Antibody variants against a DUF4102 domain-containing protein

The target is a DUF4102 domain-containing protein from Alphaproteobacteria.

Target sequence: MNRQFEIVGKSGARYRYTALEEDRFLPPAGANFVIARLTKEGPTVVYAGETDNLANQTWRKTLEKARETYRDAAVLTRLNVTRAVREAERVDLVAQHQPPLNG

Starting antibody Fv, each chain numbered sequentially: VH: QVQLVQSGAEVKKPGASVKVSCKAFGYTFTDSNIHWVRQAPGQGLEWVGWIAPNSGDTRYAQKFQGRVTMTRDTSISTAYMELSRLRSDDTAVYYCARTYVEMISGLDSWGQGTMVTVSS VL: DIQMTQSPSSVSASVGDRVTIACQASQYIGLFVNWYQQRPGKAPQLLIYAASILQSGVPSRFSGSGSGTDFTLTINSLQPEDFATYYCQQIYDFPNTFGGGTKLEIK

In silico complex, binder last:
């Protein structure tokens, strides 16, 4: 069972994200992802992205870069098959959280 | 199937208050936010405010701040909008509509509207 | 408040025509635009959300595009039921303001 978190967008939408744990199968499906610090108050988003194929692990380079500054950074994912929806959700999170690595 | 059913038409005098109800069917009431939108005769749509049924949090357009109160009763899946100190330019159809909170969405279900007429 | 300037205010067209309706925001609003159709005497109905995402059950002849400040609703191959008033709405900031509307009339 993976830890789940709610991340709120500027729209007020409450997105459910799942922490990516070791040994997790990564389906070849579209997904949103965030790189975040996991605190007692919840995730602090440092990057918001999307991919049309989570199995390609396109988030790894961004995670590595994030960990240069935020050693405890983790990846959270949310499956989302539609590119337009993934982009809208990414923009919603960027607008709300102003993640330092999106800028 | 999602349905929002509103209370019936109201005729009020200037200075009175009106309370419009919006009962939700076909979904978990706290999974959506309720917006209130009005439309004066022959005019466009005007956003009044919204309420989050889960928390009771509200936001109102500035022109209604101090005159509008939005509430809900989650036990009967009903949202309310009360507008006080009515004046003739409050005459409009008042709609409730919902947005789903677990994803970005629009106002995908609307009530049938409640005509509020303010006349002397 | 964010002003949504909708144009034209009315348009005459024939069945089978292609129509475009524009909406311009007074500031950057990303993708936070919805489009609605309202037939006379009826409540509005959602067509498009997040600028370009077609609502379930809406015919594919409707499409939305744009980002930032400039947005467009396009109706391809107009049908008789498409003669209505169309509204854009921004949801970037409160109040979630609407455009002034575009009345689509039969020519």

All structures and binding outcomes here are computed predictions, not measurements.

Round 1. Heavy-chain Asn33, in CDR-H1, has no steady contact with the target. What happens when Asn33Tyr puts a larger, aromatic side chain there? Result: a large predicted gain, and this variant becomes the template, the best design so far and the base for further mutations. Tyr33 hydrogen-bonds to the backbone of target Gly12, probably thanks to its longer reach. Elsewhere, heavy-chain Glu102 gains a salt bridge with target Arg16, and heavy-chain Ile104 gains packing and a backbone hydrogen bond with target Glu89.

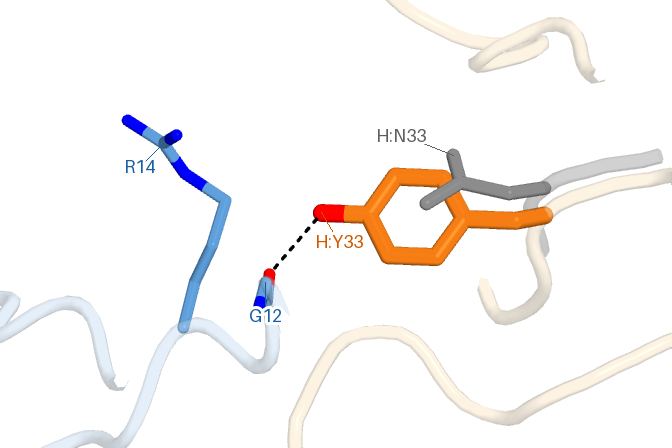
Heavy-chain Asn33Tyr near target Gly12 and Arg14, with the old side chain gray, the new one orange and target residues blue. These views use one predicted model apiece and draw its polar contacts as dashes; some don't hold up in repeat predictions, and the text doesn't count them.

Round 2. Heavy-chain Ile104, in CDR-H3, rests against target helix residues Ala88 and Glu89, and its backbone hydrogen-bonds to the latter. How does Ile104Pro fare? Result: a large predicted loss, so the template stays. The antibody can no longer be placed reliably on the target. Proline lacks a backbone NH and restricts the loop's shape, either of which could disrupt the contact with the helix.

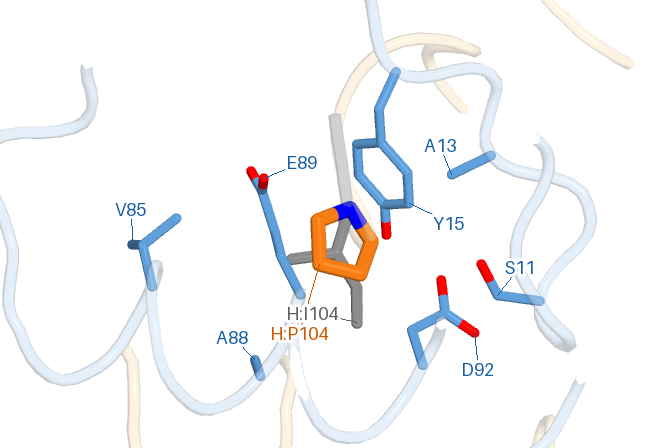
Heavy-chain Ile104Pro amid target residues including Ala88, Glu89 and Asp92.

Round 3. Heavy-chain Tyr33 bonds to the backbone of target Gly12. What does Tyr33Phe do, keeping the ring without its hydroxyl? Result: it comes out behind in the prediction, and Tyr33 stays. Phe33 lies against target Gly12 without the hydrogen bond, and light-chain Phe32 loses a contact with target Ser11. The hydroxyl thus appears to add something beyond the ring's bulk.

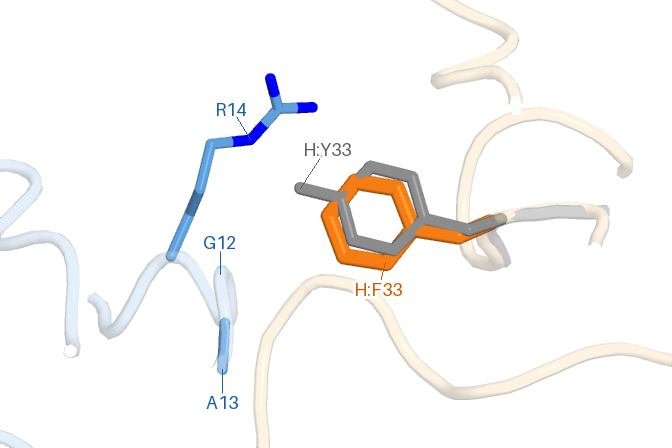
Heavy-chain Tyr33Phe beside target Gly12, Ala13 and Arg14.

Round 4. Light-chain Phe32, in CDR-L1, contacts target Ser11, Val91, Asp92 and Ala95, while light-chain Ile91, in CDR-L3, only grazes target Lys10 and Ser11. What follows from Phe32Tyr + Ile91Phe? Result: a predicted gain, and both mutations enter the template. Tyr32 packs against target Lys10, Ser11 and Asp92 and hydrogen-bonds to Asp92. Phe91 and heavy-chain Ile104 both settle against target Ser11, though Ile104 lets go of target Glu89. The new hydrogen bond and the closer packing may both help, but this round cannot separate them.

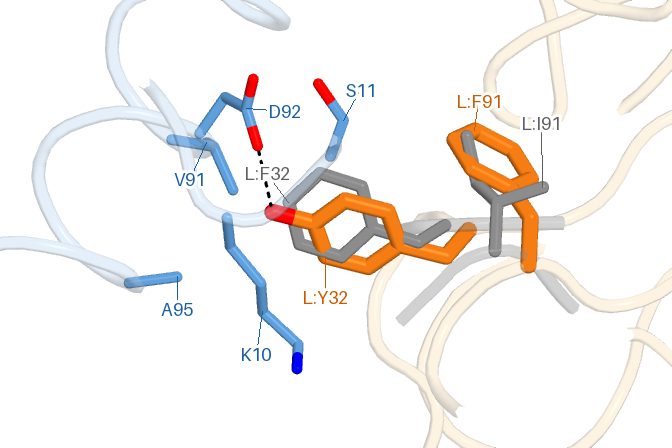
Light-chain Phe32Tyr + Ile91Phe with target Lys10, Ser11, Val91, Asp92 and Ala95.

Round 5. Light-chain Tyr32 now spans the target's Lys10–Ser11 loop and its helix residue Asp92. How does Tyr32Asn, smaller but still polar, compare? Result: it falls far behind in the prediction and is dropped. No dependable binding arrangement emerges. Asparagine can form hydrogen bonds, but is probably too short to bridge loop and helix as the ring does.

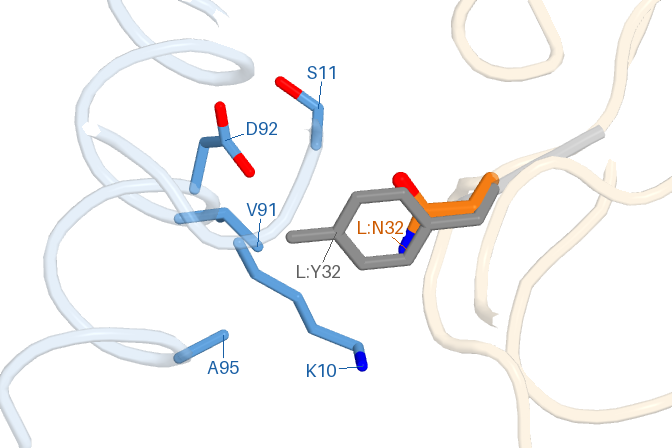
Light-chain Tyr32Asn laid onto the template's pose, near target Lys10, Ser11 and Asp92.

Round 6. Heavy-chain Tyr33 bonds to target Gly12, whereas light-chain Asp93, in CDR-L3, has no stable target partner. What is the effect of heavy-chain Tyr33Glu + light-chain Asp93Lys? Result: the predicted loss is large, and the template stands. The modelled complex is too uncertain to show contacts. Losing the tyrosine is a plausible cause, but the light-chain charge reversal may also contribute.

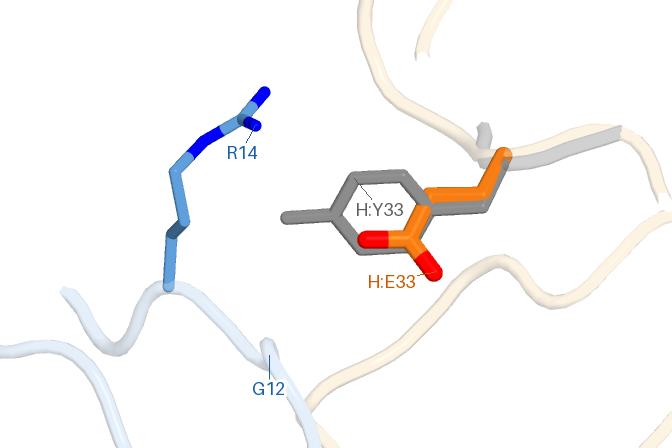
Heavy-chain Tyr33Glu laid onto the template's pose, near target Gly12 and Arg14.

Round 7. Light-chain Leu31, in CDR-L1, sits against target Ala88 and Val91. Does moving its side-chain branch with Leu31Ile matter? Result: the prediction is about level, so Leu31 stays. Ile31 touches the same residues, suggesting that this nonpolar patch of helix accepts either shape.

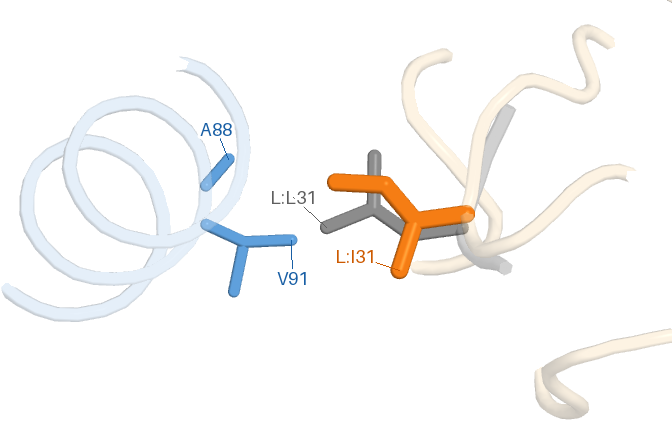
Light-chain Leu31Ile beside target Ala88 and Val91.

Round 8. Heavy-chain Tyr33 bonds to target Gly12, and heavy-chain Glu102, in CDR-H3, bonds through its backbone to target Arg78. Where does Tyr33Asp + Glu102Tyr land? Result: roughly even in the prediction, and neither mutation is kept. Asp33 makes no lasting contact, while Tyr102 retains the backbone bond and adds packing against target Arg14. Aromatic rings often pair well with arginine, so this contact may offset the loss of Tyr33, although neither mutation is tested alone.

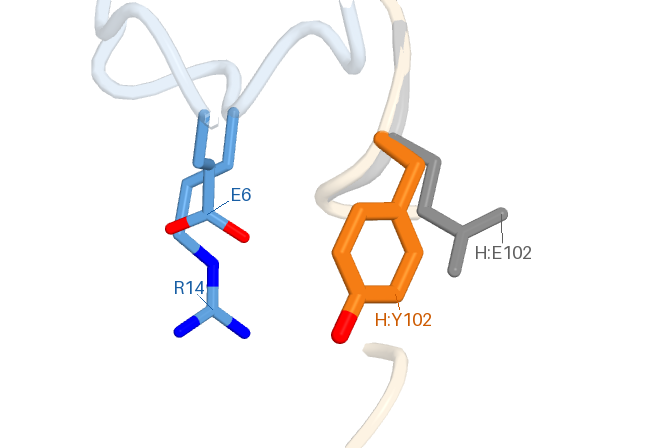
Heavy-chain Glu102Tyr with target Glu6 and Arg14.

Round 9. Heavy-chain Glu102 has its backbone bond to target Arg78, and light-chain Ile53, in CDR-L2, leans on target Ala84 and Val85. What comes of the conservative pair, heavy-chain Glu102Asp + light-chain Ile53Leu? Result: a large predicted loss, leaving the template unchanged. The antibody sits differently, with Asp102 hydrogen-bonding to target Thr18 and the backbone of target Leu79, and Leu53 lacking a steady contact. Small changes in length or branching can apparently upset the fit, though either mutation could be responsible.

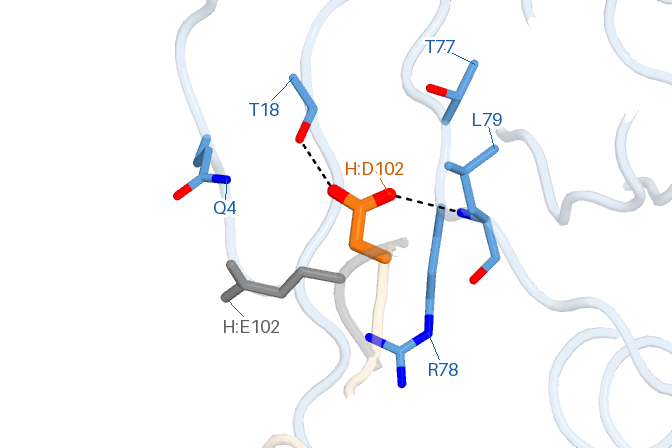
Heavy-chain Glu102Asp near target Thr18, Arg78 and Leu79, with the template laid onto the new pose.

Round 10. Heavy-chain Val101, in CDR-H3, packs against target strand residue Arg14 and shares a backbone-to-backbone hydrogen bond with it. Light-chain Tyr32 touches target Lys10 and Ser11 and bonds to target Asp92. How does heavy-chain Val101Gly + light-chain Tyr32Phe do? Result: it comes out far behind in the prediction and is set aside. Its position on the target is unresolved. Glycine removes a packing side chain and may loosen the loop, while phenylalanine lacks the bonding hydroxyl, so both could contribute.

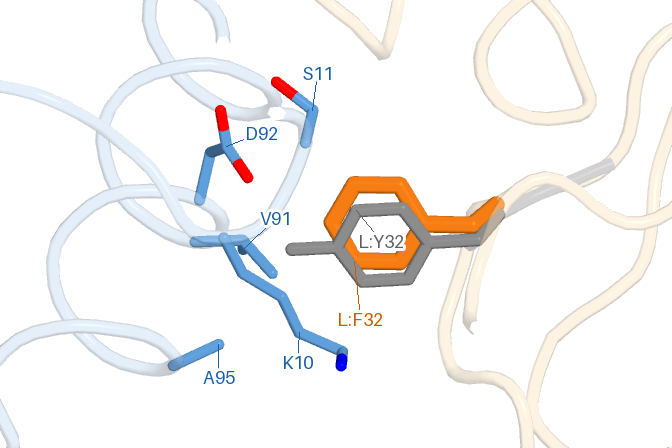
Light-chain Tyr32Phe laid onto the template's pose, near target Lys10, Ser11 and Asp92.

Round 11. Light-chain Phe91 rests against target Ser11. What does adding a hydroxyl through Phe91Tyr bring? Result: little predicted change, and Phe91 remains. Tyr91 only brushes target Ser11, and heavy-chain Ile104 loses its contact with that residue. The contacts do not explain why the outcome holds level.

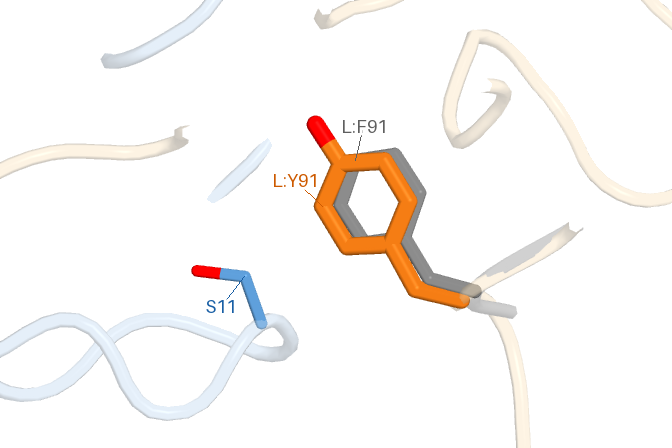
Light-chain Phe91Tyr beside target Ser11.

Round 12. Heavy-chain Tyr33 bonds to target Gly12, while heavy-chain Met103, in CDR-H3, lightly skims target Ala13, Tyr15, Arg78 and Glu89. What happens with Tyr33Leu + Met103Glu? Result: the pair brings a large predicted loss and is not carried forward. Leu33 finds no steady partner, and Glu103 places a negative charge near target Glu89. Charge repulsion and the missing tyrosine are both plausible causes, in unknown proportions.

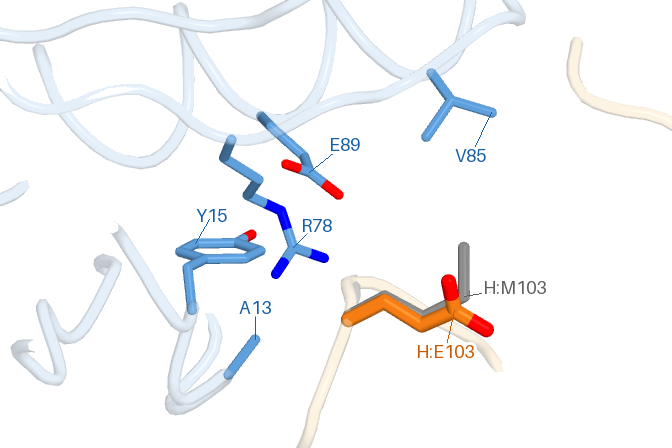
Heavy-chain Met103Glu among target Ala13, Tyr15, Arg78, Val85 and Glu89.

Round 13. Light-chain Phe91 meets the target at Ser11. How does Phe91Thr, with its small polar side chain, compare? Result: far behind in the prediction, so the template keeps Phe91. Thr91 has no consistent target contact, and the antibody binds in a different modelled position. Since tyrosine is tolerated here and isoleucine allows the original placement, bulk may help support this part of the interface.

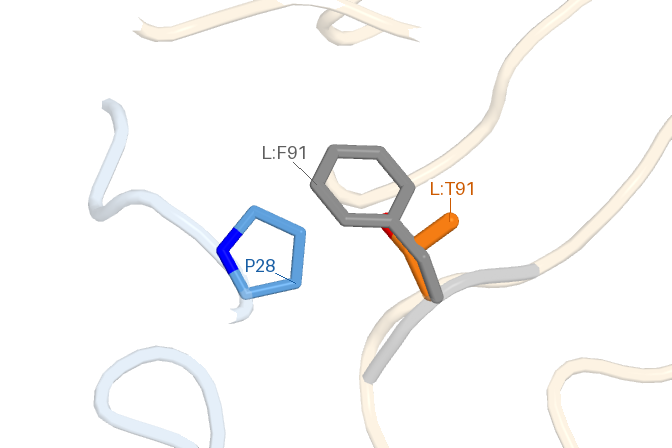
Light-chain Phe91Thr and target Pro28, with the template laid onto the new pose.

Round 14. Heavy-chain Asn54, in CDR-H2, has no steady hold on the target. Does lengthening it with Asn54Gln make a difference? Result: the prediction is essentially unchanged, and Asn54 stays. Gln54 also lacks a stable contact, which probably explains the tie.

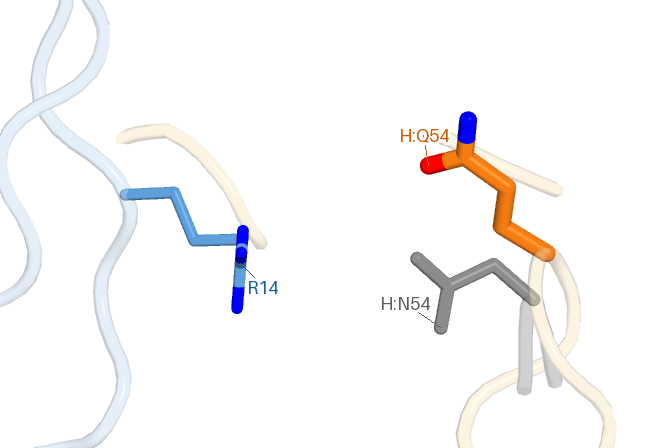
Heavy-chain Asn54Gln with target Arg14.

Round 15. Heavy-chain Thr99, in CDR-H3, likewise lacks a steady target contact. Does lengthening it with Thr99Gln make a difference? Result: it comes out ahead in the prediction and becomes the template. Gln99 hydrogen-bonds to the backbone of target Ser11. Heavy-chain Asn54 now bonds to target Arg14, and heavy-chain Ile104 recovers its packing and backbone bond with target Glu89. The longer amide probably reaches the target loop and steadies the surrounding contacts.

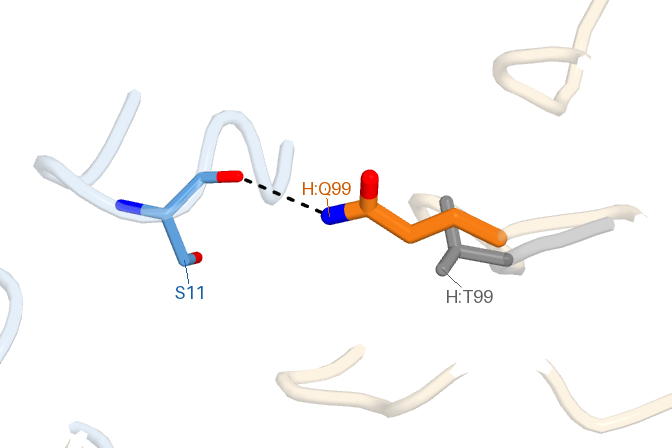
Heavy-chain Thr99Gln beside target Ser11.

The best design overall carries heavy-chain Asn33Tyr + Thr99Gln and light-chain Phe32Tyr + Ile91Phe. It shows a large predicted gain over the start, with a confidently modelled interface.

Final sequence: VH: QVQLVQSGAEVKKPGASVKVSCKAFGYTFTDSYIHWVRQAPGQGLEWVGWIAPNSGDTRYAQKFQGRVTMTRDTSISTAYMELSRLRSDDTAVYYCARQYVEMISGLDSWGQGTMVTVSS VL: DIQMTQSPSSVSASVGDRVTIACQASQYIGLYVNWYQQRPGKAPQLLIYAASILQSGVPSRFSGSGSGTDFTLTINSLQPEDFATYYCQQFYDFPNTFGGGTKLEIK

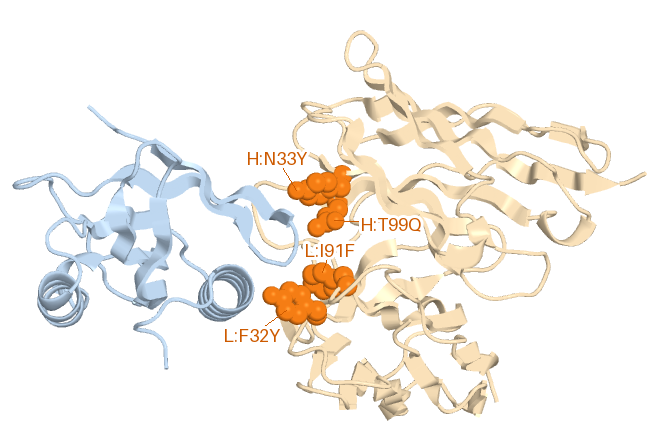
The final complex, with the target pale blue, the antibody pale orange and side chains that differ from the start as orange spheres.

The predictions favor a binder that grips the target's Lys10–Arg14 stretch and the neighboring helix together. They favor side chains long enough to hydrogen-bond to the target backbone: heavy-chain Tyr33 to target Gly12, and heavy-chain Gln99 to target Ser11. On the light chain, they favor Tyr32 reaching target Asp92, together with an aromatic residue at position 91 beside target Ser11.

Around these, the favored design holds target Arg14 with heavy-chain Thr30, Asn54 and Val101, target Arg16 and Arg78 with heavy-chain Glu102, and target Lys10 with light-chain Tyr92. Branched nonpolar side chains cover the target helix: heavy-chain Ile104, light-chain Ile53, and leucine or isoleucine at light-chain position 31.

The predictions disfavor proline at heavy-chain position 104, small polar residues at light-chain positions 32 and 91, and removing the hydroxyl of heavy-chain Tyr33, although replacing that residue with aspartate breaks even alongside heavy-chain Glu102Tyr. On the weaker evidence of paired mutations, they also argue against heavy-chain Gly101 or Asp102, light-chain Leu53, and an acidic residue at heavy-chain position 103 next to target Glu89.